The binder, a 63-residue minibinder of three helices, covers a surface of a META domain-containing protein from Ruegeria that is made of several strands, their glycine-rich connecting loops and a hydrophobic helix near the amino terminus.

The target sequence is: MPFPKIGQAIVASAVVLGLLGGYSTAQTTNEPVSLEDTKWSAIGLNGGVLDMDKRPEIAFAAGGAFGGSGGCNRIKGQVEISDGQIDFPDNIAATLMACPPEMEQVERQFLDALQNVTAYAVAGDNLVMLDSAGEPVLKFVRMP

The starting binder is: ALREIMETLEEAKGDPDLVEILQQVVRLNIRKDPGPRGLAAAARSARRVADFYNPVKAAQNNQ

Predicted complex (target, then binder):
């Protein structure tokens, strides 16, 4: 009881982190879940619903390799993933197929969103990517 | 900020994946900025993620 006000903001932050650990299962800790060898379909983009037959996809492989589709064209590249941070290259390689106009718009928005993300959070079959302001810009569901 | 984080987690408690995702989001913001600004950012980001997590519901709220 000797510290009524000293470090109260710091203690509150530590208590929050401790309580969050208590909500998690025993298997979940401070370690970020690896995206390696996983495949995802985008269902949310920039606050909107992607309700379409062929949604953007992304698959992660060993060594930071990724591949997928913006809806029509295939994409690939190398992504840096560390400690809940994710950083896509400035110039993601893509094929140049002519696509229906709706798909072209979604593909451009998807690639732009990937360029803006800096962090991710993942649990089970759900993946969310966030920009530098902490705004969620992409929501994925895991593909089999 | 703390109260907002707890409210967001309580609303999500029926979905274990969302709870875990929100906890990761809070940790990301606090590690980036441990002070009161970081805690406020954590609360805001967690709320936005929870609202965005079900895009059908998020789209209805935006209309």
């Amino acid at each position: 009881m000797p510290f009524p006000k000293i470090g109260q903001a710091i203690v509150a932050s530590a208590v929050v982190l401790g309580l969050l650990g208590g909500y998690s299962t025993a298997q979940t800790t401070n370690e970020p879940v690896s995206l390696e060898d996983t495949k995802w379909s985008a269902i949310g983009l920039n606050g909107g619903v992607l309700d379409m037959d062929k949604r953007p996809e992304i698959a992660f492989a060993a060594g930071g390799a990724f591949g997928g589709s913006g809806g029509c064209n295939r994409i690939k590249g190398q992504v840096e993933i560390s400690d809940g941070q994710i950083d896509f290259p400035d110039n993601i390689a893509a094929t140049l197929m002519a696509c229906p106009p709706e798909m072209e718009q979604v593909e451009r928005q998807f690639l732009d969103a990937l360029q803006n993300v800096t962090a991710y959070a993942v649990a089970g079959d759900n993946l969310v990517m966030l920009d530098s302001a902490g705004e969620p810009v992409l929501k994925f569901v895991r593909m089999p | 900020a703390l109260r907002e984080i707890m409210e967001t987690l309580e609303e999500a408690k029926g979905d274990p994946d969302l709870v875990e995702i929100l906890q990761q989001v809070v940790r990301l913001n606090i590690r980036k900025d441990p002070g009161p600004r970081g805690l406020a950012a954590a609360a805001r980001s967690a709320r936005r993620v929870a609202d965005f997590y079900n895009p059908v519901k998020a789209a209805q709220n935006n209309q």

All structures and binding outcomes here are computed, and none has been tested by experiment. Initially, the binder's second helix lies across target residues Ala121 to Leu130 and reaches the target helix, while its third runs along Gly134 to Lys139. Each variant is built on, and compared with, the best design so far, called the parent. Mutations always refer to the binder.

Versus the parent, the Ile21Tyr+Leu28His+Tyr53Gln+Val56Leu variant is probably a much weaker binder. No reliable complex emerges, so its contacts are unknown. In the parent, Ile21 nestles among the target's Ala121, Val122, Ala123, Asn126 and Val128, Leu28 rests on target Gly84, and Tyr53 hydrogen-bonds to target Asn126 and Lys139. A bulky tyrosine may not fit at position 21, but the four effects cannot be separated.

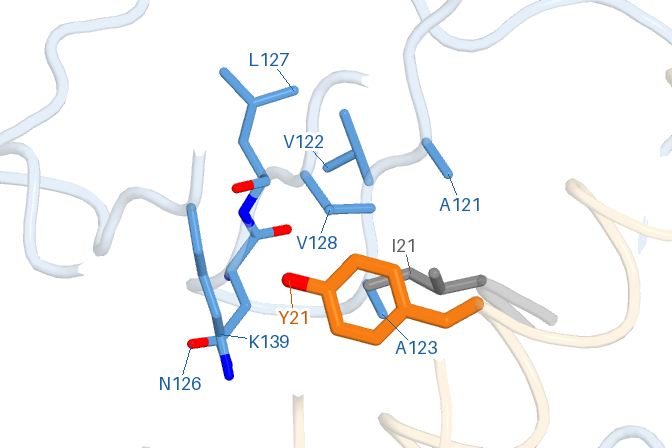
Ile21Tyr near target Ala121, Asn126 and Val128, with the old side chain gray, the new one orange and target residues blue. Only one of the repeated predictions is pictured each time, with dashes for its possible hydrogen bonds; the text counts only contacts that most of the models share.

According to the structural model, Leu9Met+Glu10Asp+Gln23Arg+Arg48Gln leaves binding essentially unaffected. On the first helix, Met9 and Asp10 gain contact with target Tyr23, while the binder's Arg23 stays against target Leu20. On the third, Gln48 gives up the salt bridge to target Glu135 but still touches it and Pro136. Either that bridge matters little or the gains offset it.

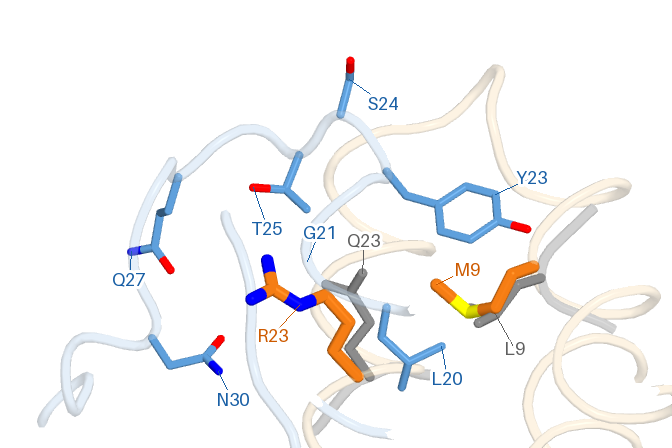
Gln23Arg and Leu9Met near target Leu20, Tyr23 and Ser24.

Arg31Leu+Arg44Ser+Phe52Tyr+Tyr53His is predicted to weaken binding. Tyr52 gains hydrogen bonds to the backbone of the target's Gly44 to Gly48 turn but leaves Val137 and Leu138. His53 still touches target Asn126, without the hydrogen bond or the hold on Lys139. Ser44 loses the bond to the target's Ala133 backbone, and position 31 remains marginal. The new polar contacts apparently do not repay these losses.

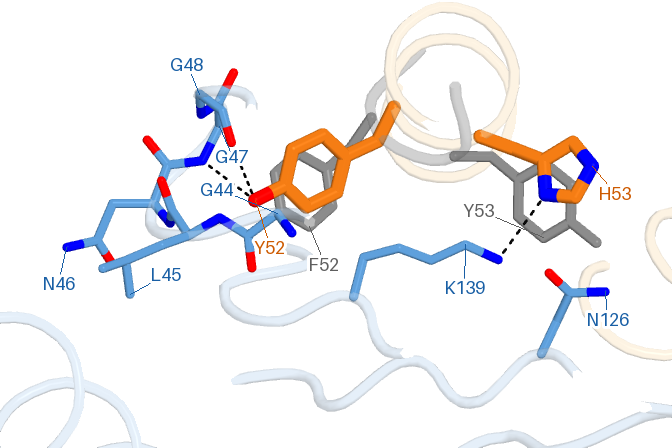
Phe52Tyr and Tyr53His with target Gly44 to Gly48, Asn126 and Lys139.

What the Glu20Gln+Gln23Arg+Val49Phe+Val56His variant does to predicted binding is reduce it sharply. It cannot be placed on the target with any certainty. In the parent, Glu20 hydrogen-bonds to target Ser24 and Val49 sits against target Pro136, where a phenylalanine could be too large. Arg23 is tolerated in an earlier combination, so suspicion falls on the other three mutations.

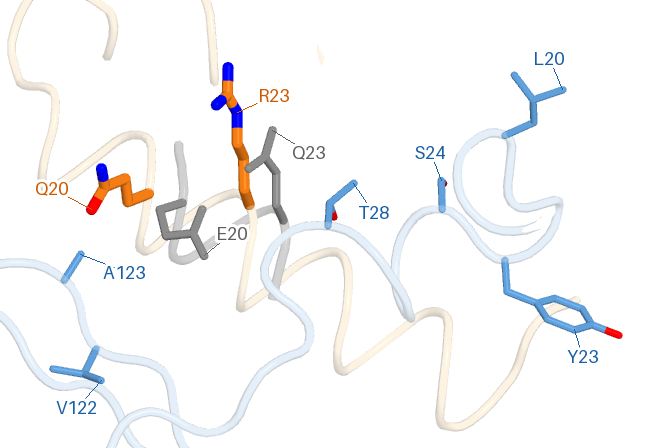
Glu20Gln and Gln23Arg near target Leu20, Ser24 and Ala123.

With Asn29His in place, the binder appears to match the parent in modelled binding. The asparagine, on the second helix, has no lasting partner, and the histidine only grazes target Gly134, presumably too lightly to matter.

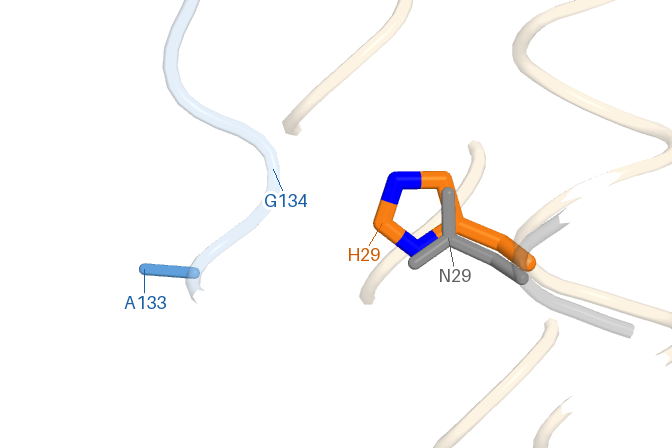
Asn29His beside target Ala133 and Gly134.

Versus the parent, Met6Glu+Arg48Asn+Phe52Ser+Ala59Lys probably binds about equally well. Asn48 replaces the salt bridge to target Glu135 with a hydrogen bond, and neither Glu6 nor Lys59 engages the target. Ser52, however, gives up nearly all of the phenylalanine's packing between target Gly44, Gly47 and Pro136 to Lys139. The contacts do not explain why this costs so little.

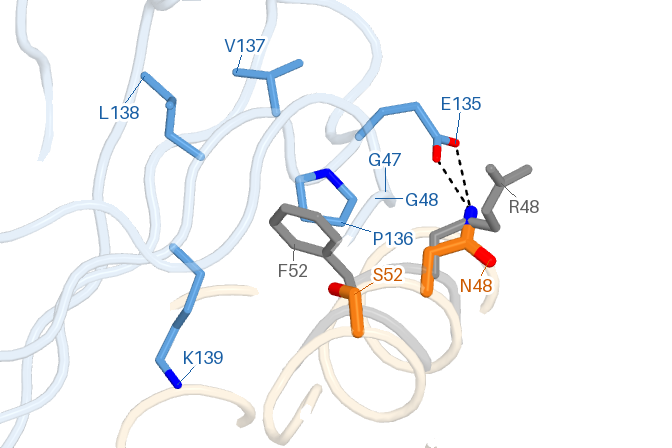
Phe52Ser and Arg48Asn with target Gly47 and Glu135 to Lys139.

According to the structural model, Gln23Lys makes no real difference to binding. The glutamine leans on target Leu20 and the lysine finds no stable partner, suggesting that this second-helix contact is dispensable.

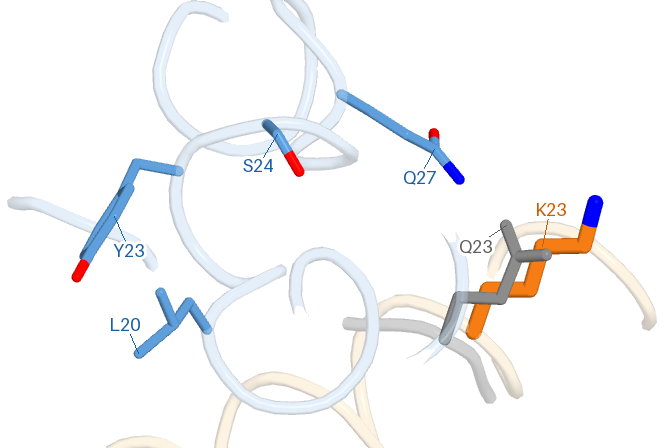
Gln23Lys near target Leu20, Tyr23 and Ser24.

Arg27Tyr has no appreciable effect on predicted binding. The arginine brushes target Leu17 and Thr29, and the tyrosine brushes Leu20 instead. At this edge of the second helix, the ring seems to find little surface to bury.

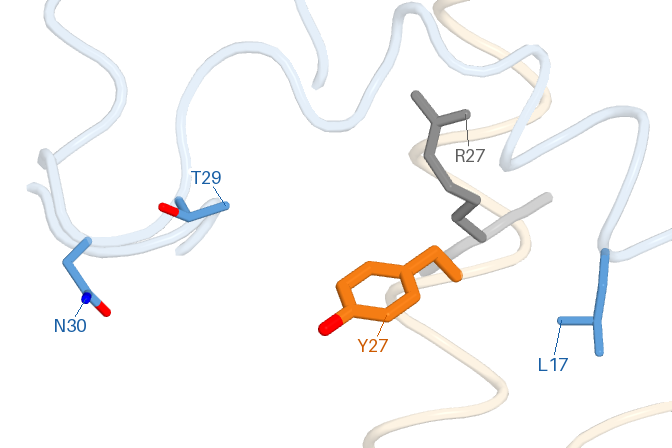
Arg27Tyr near target Leu17, Thr29 and Asn30.

What Pro55Lys does to computed binding is improve it greatly. The proline, in the third helix, lies against target Val49, whereas the lysine hydrogen-bonds to the backbone of target Gly47. The binder's Val56 also settles onto target Gly44 and Lys139, and its Ala59 onto target Val49. Proline lacks the amide hydrogen needed for helical bonding, so its removal may let the helix seat better, while lysine supplies a long donor suited to an exposed backbone carbonyl. This variant becomes the parent.

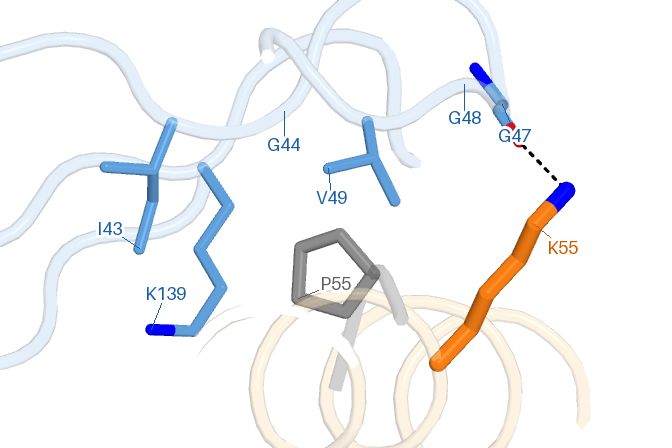
Pro55Lys with target Gly44, Gly47, Val49 and Lys139.

With Ile21Met+Leu39Lys+Arg48Val+Phe52Met in place, the binder is predicted to fall far short of the new parent. Its position on the target shifts. Met21 keeps the isoleucine's neighbors and adds target Leu127, but the binder's Asp17 loses target Ala123 and Asn126. Val48 cannot pair with target Glu135, although Arg44 now does. Met52 retains only target Gly44 and Lys139, and Lys39 loses a faint contact with the target helix. Since positions 48 and 52 tolerate other changes, the flexible methionine at 21 is a plausible but unproven cause.

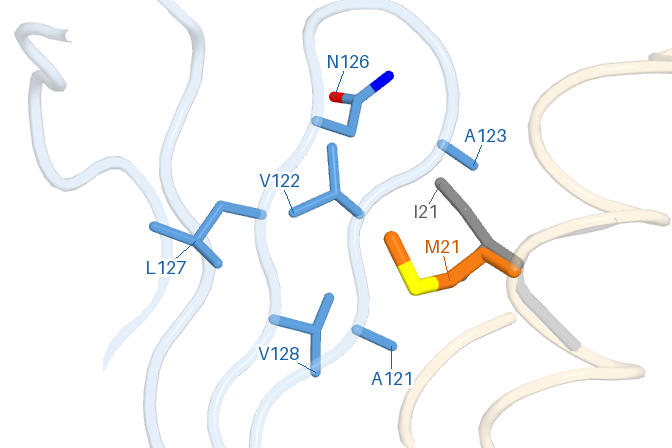
Ile21Met with target Ala121 to Ala123 and Asn126 to Val128, the old binder laid onto the new pose.

Versus the parent, which now carries Lys55, the Asn29His variant is probably an equally good binder. The histidine again just reaches target Gly134. The binder's Lys32 loses its hydrogen bond to the target's Ser132 backbone, at no evident cost.

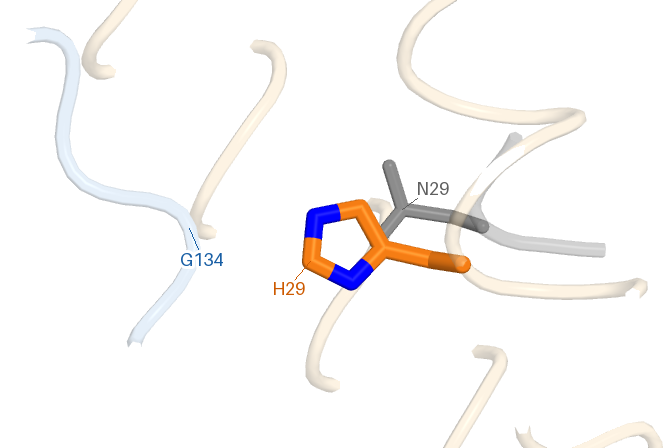
Asn29His beside target Gly134.

According to the structural model, Glu4Gln leaves binding much as it is. Neither side chain at this first-helix position engages the target, so removing the charge presumably goes unnoticed at the interface.

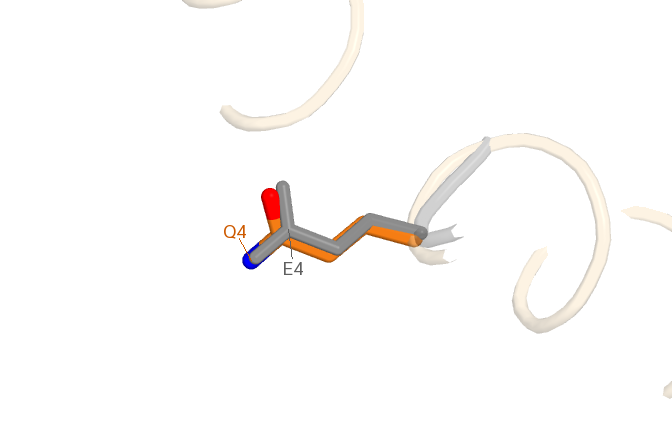
Glu4Gln, with no target residue close enough to be drawn.

Ile21Glu+Ile30Leu+Arg31Ala+Lys55Glu severely weakens predicted binding. Glu21 forms a salt bridge with target Lys139 but keeps only Val128 of its former neighbors, and the binder's Asp17 again loses its bond to target Asn126. Glu55 touches target Val49 but cannot donate a hydrogen bond to the Gly47 backbone. Leu30 preserves the contacts with the target helix, and Ala31 gives up little. The likeliest explanation is a charge in a largely nonpolar site, together with the lost lysine bond.

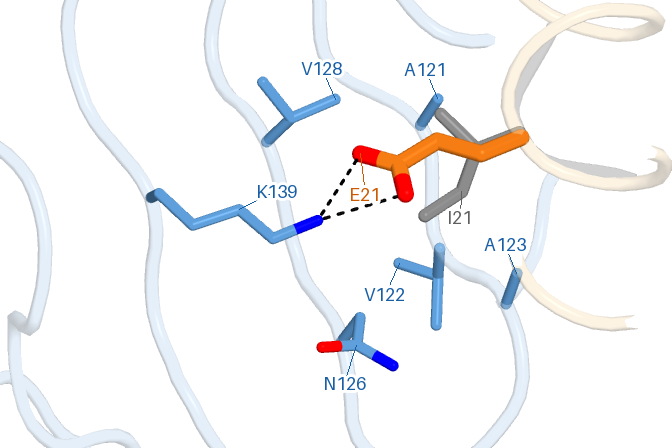
Ile21Glu with target Ala121, Asn126, Val128 and Lys139.

What Glu10Asp+Val19Tyr+Gln23Leu+Arg44His does to expected binding is essentially nothing. Positions 10 and 19 stay clear of the target, Leu23 lets go of target Leu20, and His44 gains a hydrogen bond to target Glu135. These look like small exchanges at the rim of the interface.

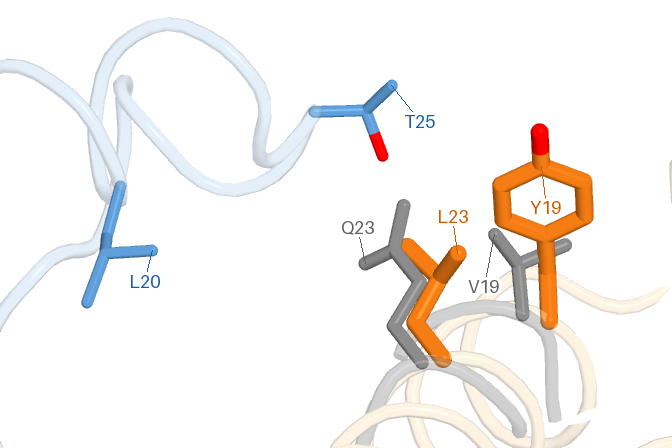
Gln23Leu and Val19Tyr near target Leu20 and Thr25.

With Gln24Asn+Val25Ala+Lys32Glu+Arg48His in place, the binder appears to underperform the parent in modelled binding. The shorter Asn24 loses the hydrogen bond to the target's Val122 backbone and most of its contact with Ala121, while Ala25 scarcely reaches target Leu130. Glu32 drops the bond to target Ser132, and His48 trades the salt bridge with target Glu135 for a hydrogen bond. Those last two interactions prove dispensable in earlier variants, which points to the shortened side chains at 24 and 25.

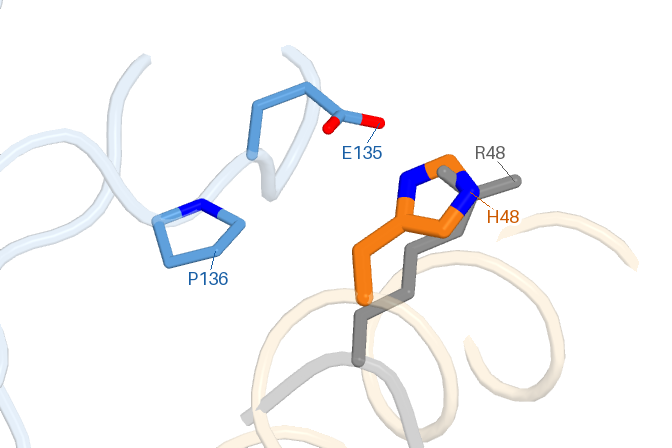
Arg48His with target Glu135 and Pro136.

Versus the parent, Leu2Met+Asn29His+Ile30Leu+Lys32Ala is probably the stronger binder. The contacts do not account for this, as they mostly diminish. Position 2 moves from target Val16 to a light touch on Leu19, His29 skims target Ala133 and Gly134, Leu30 keeps target Val16 but not Leu17, and Ala32 cannot bond to target Ser132. All four new residues are good or fair helix formers, which might help, but Asn29His alone is neutral and no single mutation can be credited. All four are carried into the new parent.

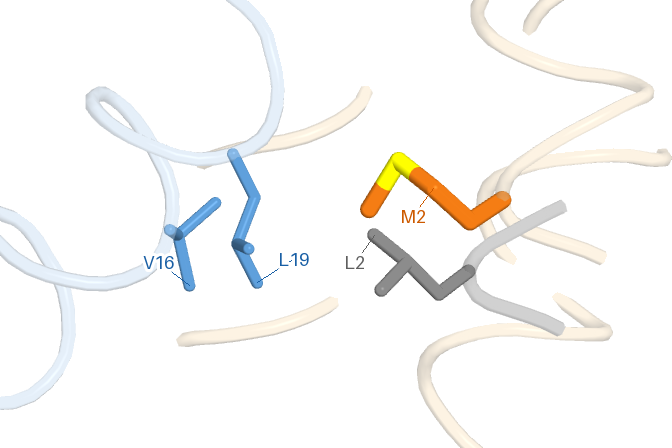
Leu2Met beside target Val16 and Leu19.

According to the structural model, Arg27Phe does not noticeably alter binding. The arginine has no steady partner, and the phenylalanine only grazes target Ser13 and Asn30, while the binder's Arg31 loses a salt bridge to target Asp83. As with tyrosine, a ring here seems to add little.

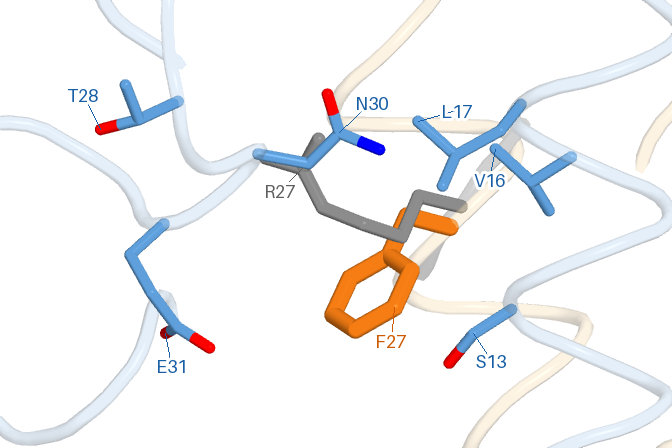
Arg27Phe near target Ser13, Leu17 and Asn30.

The best design overall is therefore Leu2Met+Asn29His+Ile30Leu+Lys32Ala+Pro55Lys, whose interface is confidently modelled and whose predicted binding far exceeds that of the start.

Its sequence is: AMREIMETLEEAKGDPDLVEILQQVVRLHLRADPGPRGLAAAARSARRVADFYNKVKAAQNNQ

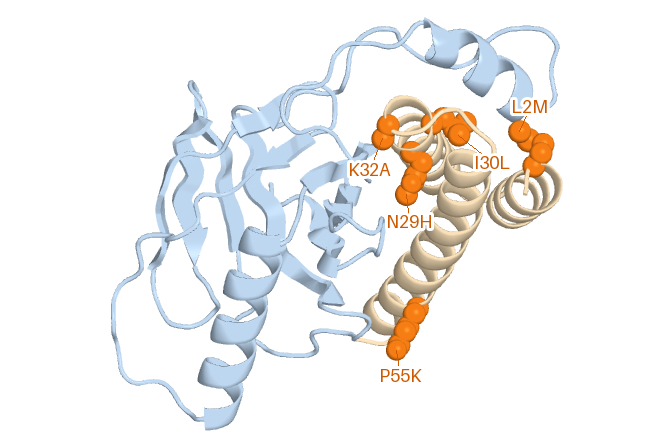
The final complex, with the target pale blue, the binder pale orange and the side chains that differ from the start as orange spheres.

The predictions favor a binder that grips the target's strands and loops with its second and third helices. On the second, they favor a branched hydrophobic residue at 21, against target Ala121 to Val128, a glutamine at 24 long enough to reach the target's Val122 backbone, and a valine at 25 against target Leu130. On the third, they favor a compact valine at 49 against target Pro136 and a tyrosine at 53 spanning target Asn126 and Lys139. These preferences are inferred from combined mutations. The clearest evidence is for lysine rather than proline at 55, bonding to the target's Gly47 backbone, with Val56 and Ala59 seated alongside.

Phe52 and Arg48 contact the target extensively, yet can be replaced by small polar residues in at least one combination, and positions 4, 23, 27 and 29 are indifferent to the single changes tried. The predictions argue against tyrosine, methionine or glutamate at 21, shortening 24 and 25 together, and proline or probably an acid at 55. They also caution against accepting a new hydrogen bond or salt bridge at the expense of close packing on the target's strands.